A tyrosine looks out from a helix of the target, a NIPSNAP domain-containing protein from a Chloroflexota bacterium. Around it lie nonpolar side chains, several arginines and an exposed strand edge.

Target sequence: MIAQLRVYTINLGQMDAWLKIFHAEAMPLIRKHGMDVDGMWTDLPRERFIWFRTYQDEADMERRDAAFYGDPEWLELMDRIRAHEAHREITIVRQVSILS

The starting minibinder, 80 residues long: MRELRPIVRLPRRFELLSVEARESPNGKVAIVKITVRDRRTGRVRRVTVYVRLDGDGKKPLDFTSSDGNIEELDVEVEVR

Backbone model:
Amino acid sequence: MIAQLRVYTINLGQMDAWLKIFHAEAMPLIRKHGMDVDGMWTDLPRERFIWFRTYQDEADMERRDAAFYGDPEWLELMDRIRAHEAHREITIVRQVSILS
Amino acid sequence: MRELRPIVRLPRRFELLSVEARESPNGKVAIVKITVRDRRTGRVRRVTVYVRLDGDGKKPLDFTSSDGNIEELDVEVEVR
């Protein structure tokens, strides 16, 4: 299993609005494309939103990301969603099972 | 499949080592894989950028990196 660790710096004062639009509009569209949301966190100051987008492997990630970014529904929403985000940092990560 | 010409602009800190672009199966997105060297550290960095093909092509839709850091890259794709 592979994931994108996604860390968004949210504009000051917009975290609650971000959580609402992410849940109502972004998550349904992500799930439409067969991608899974595995855990959602904020940092303690509530300035960053941290979440994982999961895939079976790198080929699956490329297929689903390409389909998602080409979806007209995403393109209609993208600017409104990203207007809440000051910065995005995305790292590709691999699952490990050290204690299982 | 259409011929894609990626155009990559880098800050002086980075040296372009390679660029590869291919079309997604539905033809709406270019998948651009870019490899650079950070001149200050000597480290090789790899970035994947997604660019819309049936728009103006001027802003990346998203980017990912296996190295944990995101480089500021400017990427456009021309279709021939």

All structures and binding outcomes here are computed, not measured.

At the start, binder Val29, Tyr50, Leu61 and Asp62 surround that tyrosine, target Tyr69. Binder Ser65 pairs with the strand edge, while binder Arg22 and Lys33 form salt bridges to target Glu62. Each trial edits the parent sequence, meaning the best design so far.

## Trial 1: D62E

Binder Asp62 forms salt bridges with target Arg6 and Arg88 and hydrogen-bonds to Tyr69. What does lengthening it by one carbon do?

Predicted binding is improved, and D62E is kept. Glutamate retains those partners and adds a salt bridge to target Arg82 and contact with Ile90, probably thanks to its longer reach. Binder Asn69 also gains a hydrogen bond to target His87.

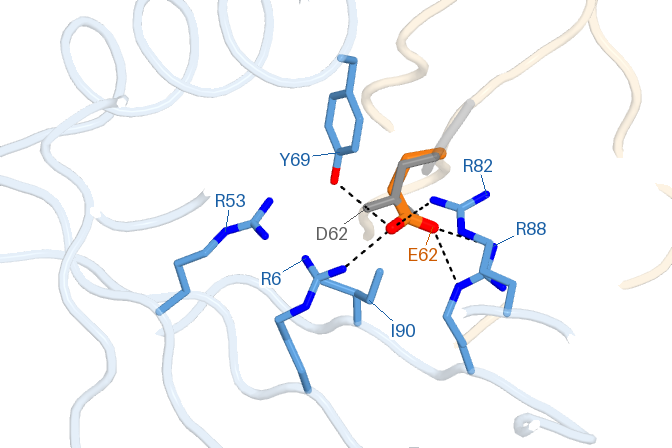
D62E (old side chain gray, new orange) with target Arg6, Tyr69, Arg82, Arg88 and Ile90 in blue. Here and below, any dashes link polar atoms that lie close in one sampled model; the description keeps to bonds found in a majority of the models.

## Trial 2: G68Q/E71R

Binder Gly68 grazes target Glu89 and Thr91, and binder Glu71 grazes target His87. How do glutamine and arginine fare in this loop?

The pair ranks worse. Arg71 hydrogen-bonds to target His87 and the Arg88 backbone, but Gln68 finds no lasting partner. Binder Ser65 and Asn69 lose hydrogen bonds, which may outweigh the gains.

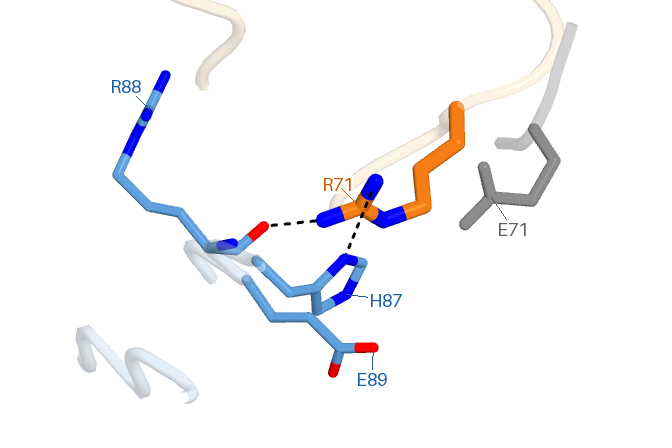
E71R beside target His87, Arg88 and Glu89.

## Trial 3: R52N

Binder Arg52 now only brushes target Leu75. What if it becomes a shorter, neutral asparagine?

Predicted binding is essentially unchanged, and Arg52 stays. Asparagine makes no steady contact, suggesting that the light touch contributes little.

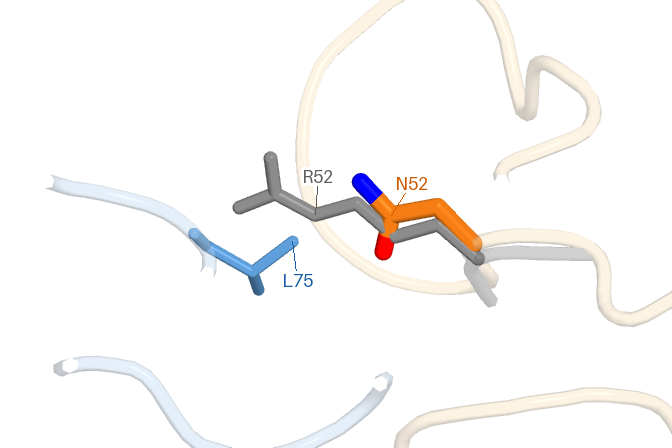
R52N near target Leu75.

## Trial 4: S66D

Binder Ser66 sits in a loop, just reaching target Thr91 and Ile92. Does aspartate make a difference?

It ranks better and joins the parent sequence. Asp66 touches the same residues just as lightly, so the contacts do not explain the gain.

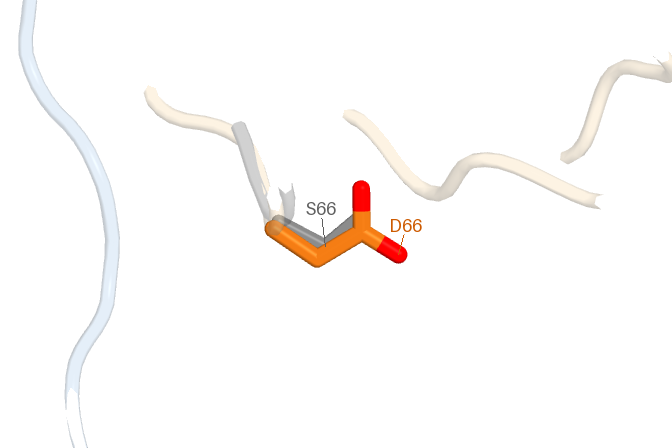
S66D, with no target residue close enough to draw.

## Trial 5: V29S

Binder Val29 rests against target Tyr69. What happens with a small, polar serine?

Predicted affinity is far lower. Serine only skims target Ala66, Tyr69 and Gly70, probably giving up a close nonpolar fit against the ring.

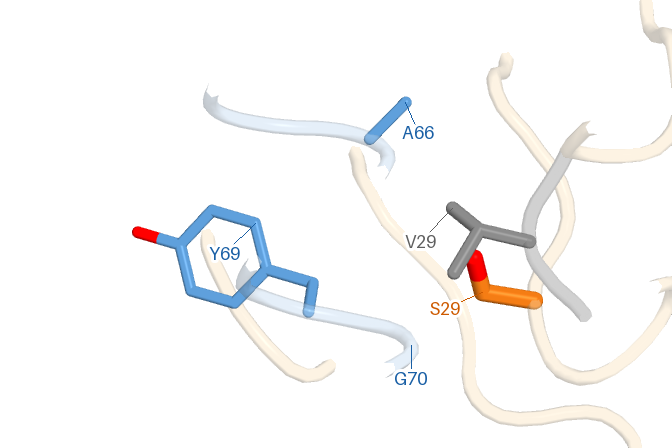
V29S facing target Ala66, Tyr69 and Gly70.

## Trial 6: S65Y/G68T

Binder Ser65 pairs backbone to backbone with target Ile90 and Ile92, while Gly68 hardly reaches the target. What comes of tyrosine and threonine here?

Together they are predicted to be beneficial, and both carry forward. Tyr65 keeps the pairing, and Thr68 has no stable contact. New hydrogen bonds link binder Asp67 to target Thr91 and binder Glu71 to target His87. The loop may settle differently, though neither edit can be credited alone.

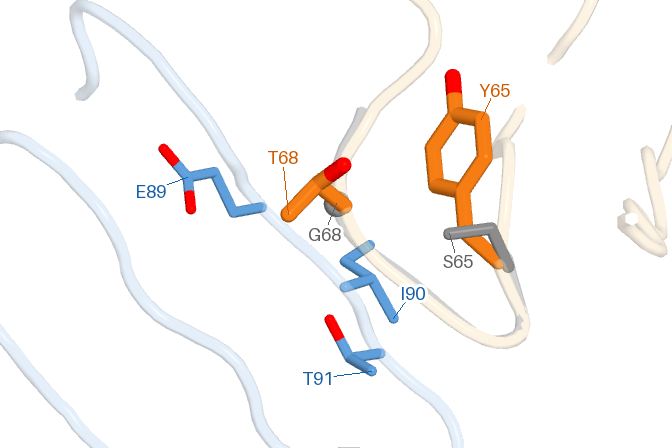
S65Y/G68T alongside target Glu89, Ile90 and Thr91.

## Trial 7: V29L

How does leucine, also nonpolar but one carbon larger, compare with binder Val29 against target Tyr69?

It ranks far worse. Leucine contacts target Ala66, Tyr69 and Gly70, but binder Ile31 loses its hold on Ala66. The extra bulk seems to disturb neighboring packing, so touching more residues need not mean fitting better.

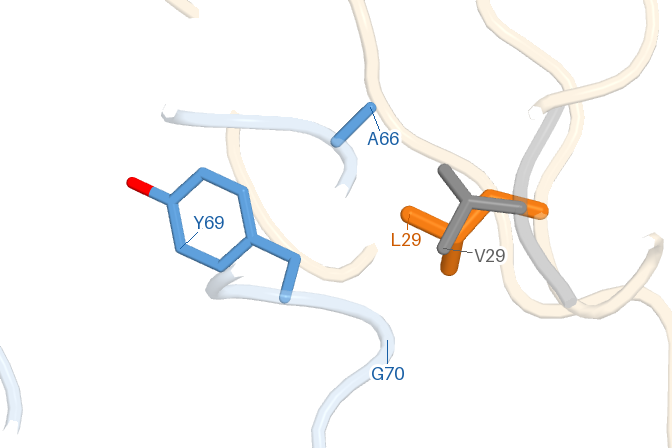
V29L with target Ala66, Tyr69 and Gly70.

## Trial 8: Y50F/L61H

Binder Tyr50 lies on target Asp65, Ala66 and Tyr69, and binder Leu61 nestles among target Tyr69, Leu75 and Met78. What if the first becomes phenylalanine and the second histidine?

Predicted binding is greatly reduced. Phe50 keeps its contacts, but His61 holds none, and binder Glu62 loses its hydrogen bond to target Tyr69. A polar ring in a greasy patch is the likelier cause, though the edits are not separated.

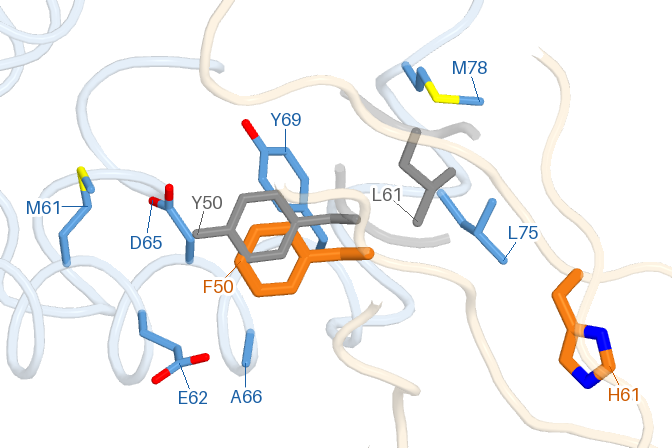
Y50F/L61H among target Asp65, Ala66, Tyr69, Leu75 and Met78.

## Trial 9: L61W

Besides touching that nonpolar patch, binder Leu61 makes a backbone hydrogen bond with target Arg82. How does tryptophan do?

The design ranks far worse. Trp61 contacts target Tyr69, Trp74, Met78 and Arg82 but leaves Leu75, and the backbone bond moves to Arg88. Binder Asp67 and Asn69 lose hydrogen bonds, suggesting that the large ring shifts the binder.

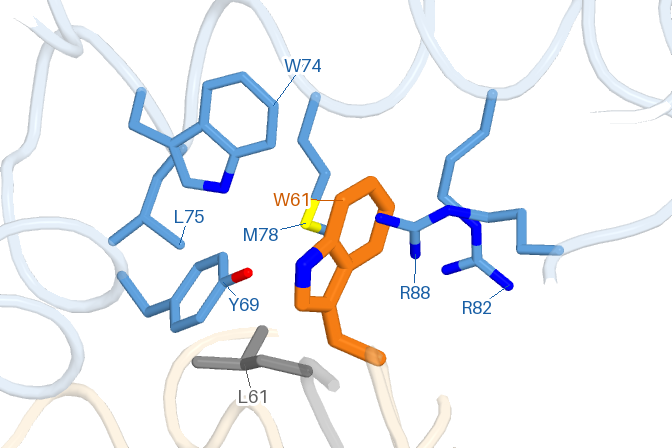
L61W with target Tyr69, Trp74, Leu75, Met78 and Arg82.

## Trial 10: V29Y

What if binder Val29, which leans on target Tyr69, becomes a tyrosine itself?

The edit is predicted to be strongly deleterious. No reliable bound arrangement emerges, plausibly because the ring is too big for valine's space.

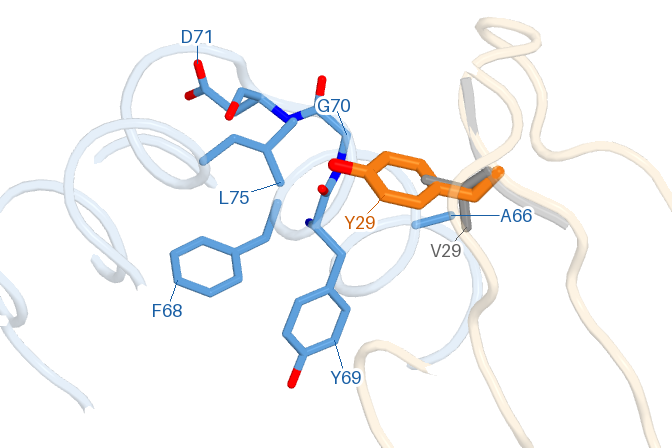
V29Y overlaid on the parent sequence's pose, near target Ala66, Tyr69, Gly70 and Leu75.

## Trial 11: Y65D/N69T

Binder Tyr65 pairs with target Ile90 and Ile92, while binder Asn69 hydrogen-bonds to the target Arg88 backbone and touches Glu89. What do aspartate and threonine do there?

Predicted affinity is much lower. Asp65 pairs only with Ile92, and Thr69 merely grazes Glu89 and Ile90. Either edit, or both, may loosen the hold on the strand edge.

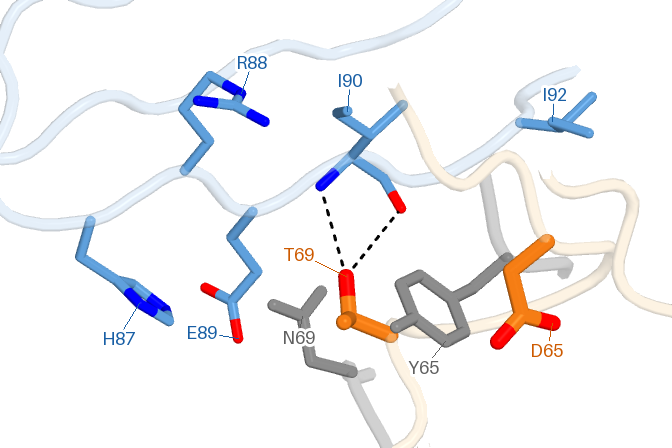
Y65D/N69T along target Arg88, Glu89, Ile90 and Ile92.

## Trial 12: V29G

Binder Val29 meets target Tyr69 with its side chain. What happens with glycine, which has none?

Predicted binding is sharply reduced. Gly29 has no lasting contact, and binder Lys28 slips off target Gly70. Glycine probably leaves a gap and may also make the strand floppier.

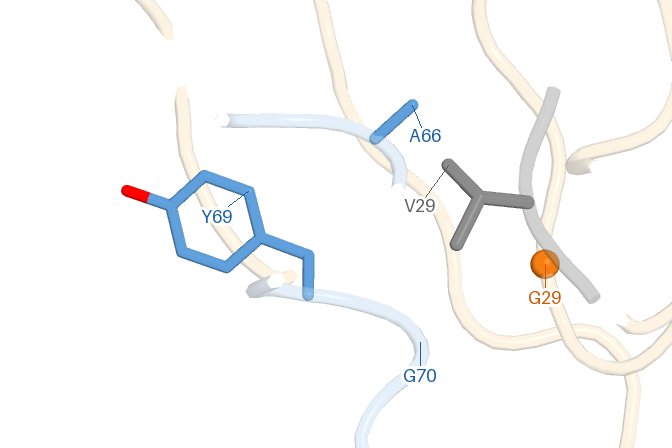
V29G opposite target Ala66, Tyr69 and Gly70.

## Trial 13: T64V

Binder Thr64 sits against target Ile90 and Ile92. Does trading its hydroxyl for a methyl matter?

The edit is predicted to be neutral and is not kept. Valine retains both contacts and adds target Gln4, so the shared branched shape may count for more than the hydroxyl.

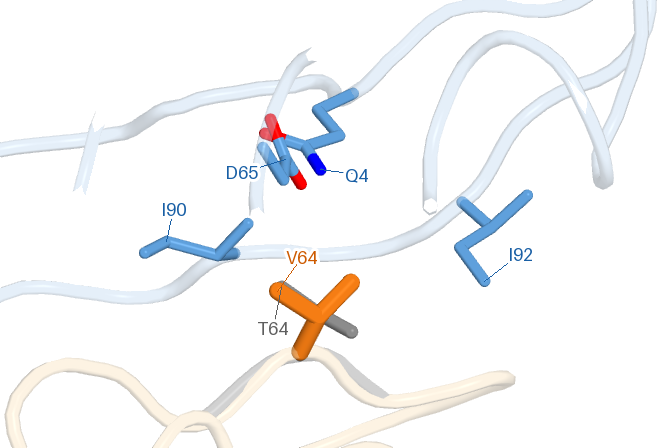
T64V with target Gln4, Ile90 and Ile92.

## Trial 14: Y50R/E62L

Binder Tyr50 covers target Asp65, Ala66 and Tyr69, and binder Glu62 engages three target arginines. What follows from arginine at 50 and leucine at 62?

The pair ranks far worse, and the binder cannot be placed confidently. Losing the salt bridges is a plausible cause, but Arg50 may contribute too.

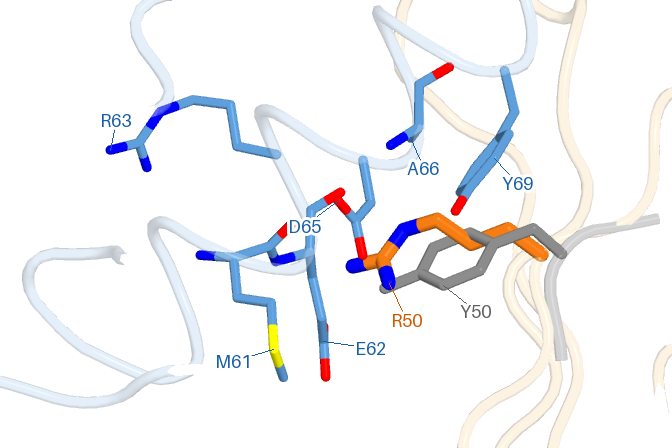
Y50R overlaid on the parent sequence's pose, near target Glu62, Asp65, Ala66 and Tyr69.

## Trial 15: L61F

Can phenylalanine stand in for binder Leu61 among target Tyr69, Leu75 and Met78?

Predicted affinity is far lower. Phe61 keeps Tyr69 and Met78 but misses Leu75, and binder Val29 comes off target Tyr69. Shape appears to matter here as well as hydrophobicity.

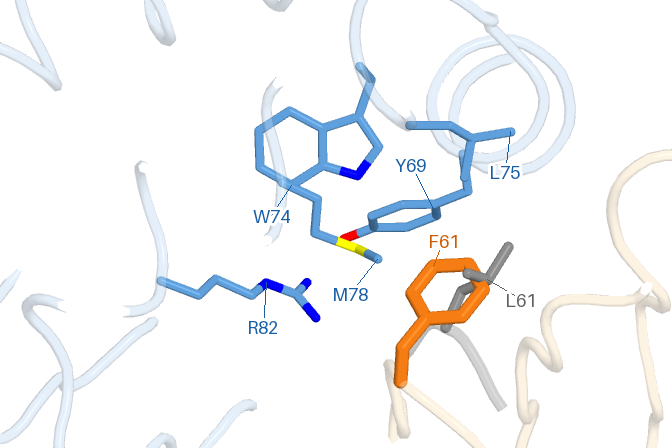
L61F among target Tyr69, Trp74, Leu75, Met78 and Arg82.

## Trial 16: R52K/E71R

Binder Arg52 now rests on target Leu75, and binder Glu71 hydrogen-bonds to target His87. How do lysine and arginine compare?

Predicted binding is reduced. Lys52 scarcely reaches Leu75, Arg71 has no steady partner, and binder Asp67 loses its bond to target Thr91. Both designs containing E71R rank worse, which casts suspicion on it without isolating it.

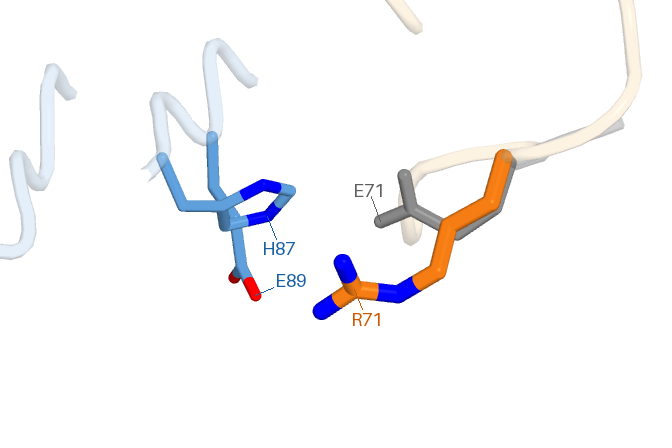
E71R near target His87 and Glu89.

## Trial 17: E62F

Binder Glu62 bridges target Arg6, Arg82 and Arg88 while touching Tyr69 and Ile90. What does an aromatic ring do in its place?

It ranks far worse, with no dependable model of the complex. Phenylalanine can neither balance the arginines' charge nor replace the hydrogen bond to Tyr69, which likely explains the drop.

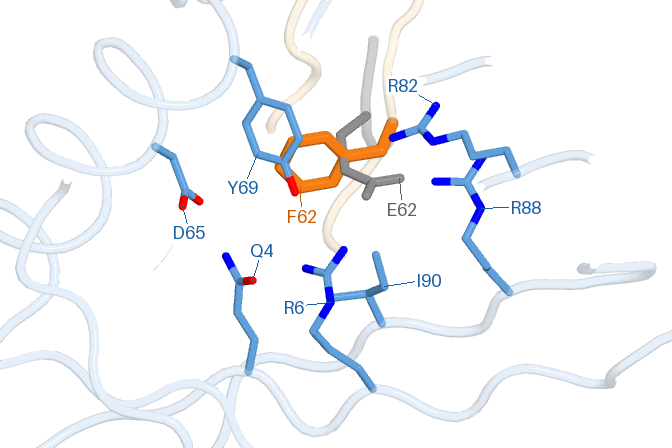
E62F amid target Arg6, Tyr69, Arg82, Arg88 and Ile90.

## Trial 18: L61K

What if flexible, positively charged lysine replaces binder Leu61 against target Tyr69, Leu75 and Met78?

This is predicted to be highly deleterious. Lys61 makes only a backbone hydrogen bond with target Arg88, and binder Glu62, Thr64 and Tyr65 lose contacts with target Ile90. The charge probably suits neither the nonpolar patch nor the nearby arginines.

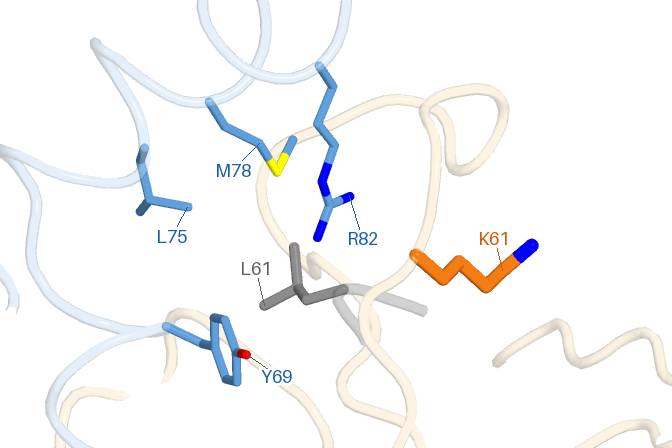
L61K with target Tyr69, Leu75, Met78 and Arg82.

## Trial 19: F63L

Binder Phe63 makes only glancing contact with target Ile90. Does leucine change anything?

The design ranks worse. Leu63 touches Ile90 just as faintly, so the contacts offer no explanation.

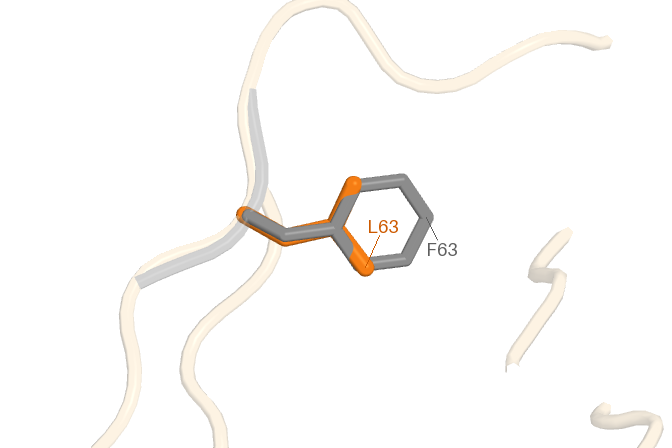
F63L, with no target residue near enough to show.

## The design and the site

The best design carries D62E/S65Y/S66D/G68T and ranks far better than the start, with a confidently predicted interface.

Its sequence: MRELRPIVRLPRRFELLSVEARESPNGKVAIVKITVRDRRTGRVRRVTVYVRLDGDGKKPLEFTYDDTNIEELDVEVEVR

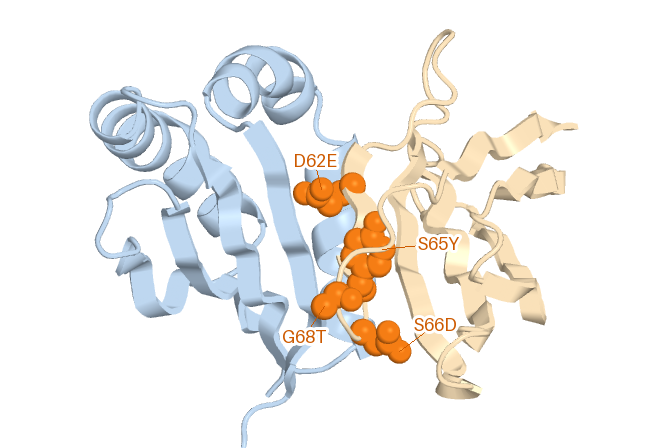
The final complex, with the target pale blue, the binder pale orange and the edited side chains as orange spheres.

The predictions favor a close fit around target Tyr69. Binder position 29 prefers valine to the smaller and larger residues tried. Position 61 prefers leucine against target Tyr69, Leu75 and Met78, with rings and positive charge best avoided. Position 62 favors glutamate, long enough to reach target Arg6, Arg82 and Arg88, and designs with a nonpolar residue there rank far worse. Binder Tyr50 completes the packing, though it is never edited alone.

Along the strand edge, the predictions favor intact backbone pairing between binder position 65 and target Ile90 and Ile92, with threonine or valine at binder position 64. They also favor the binder's Phe63 and Asp66, for reasons the contacts leave open. Throughout, it pays to check what an edit displaces, since new contacts made at the expense of existing ones often come with lower predicted affinity.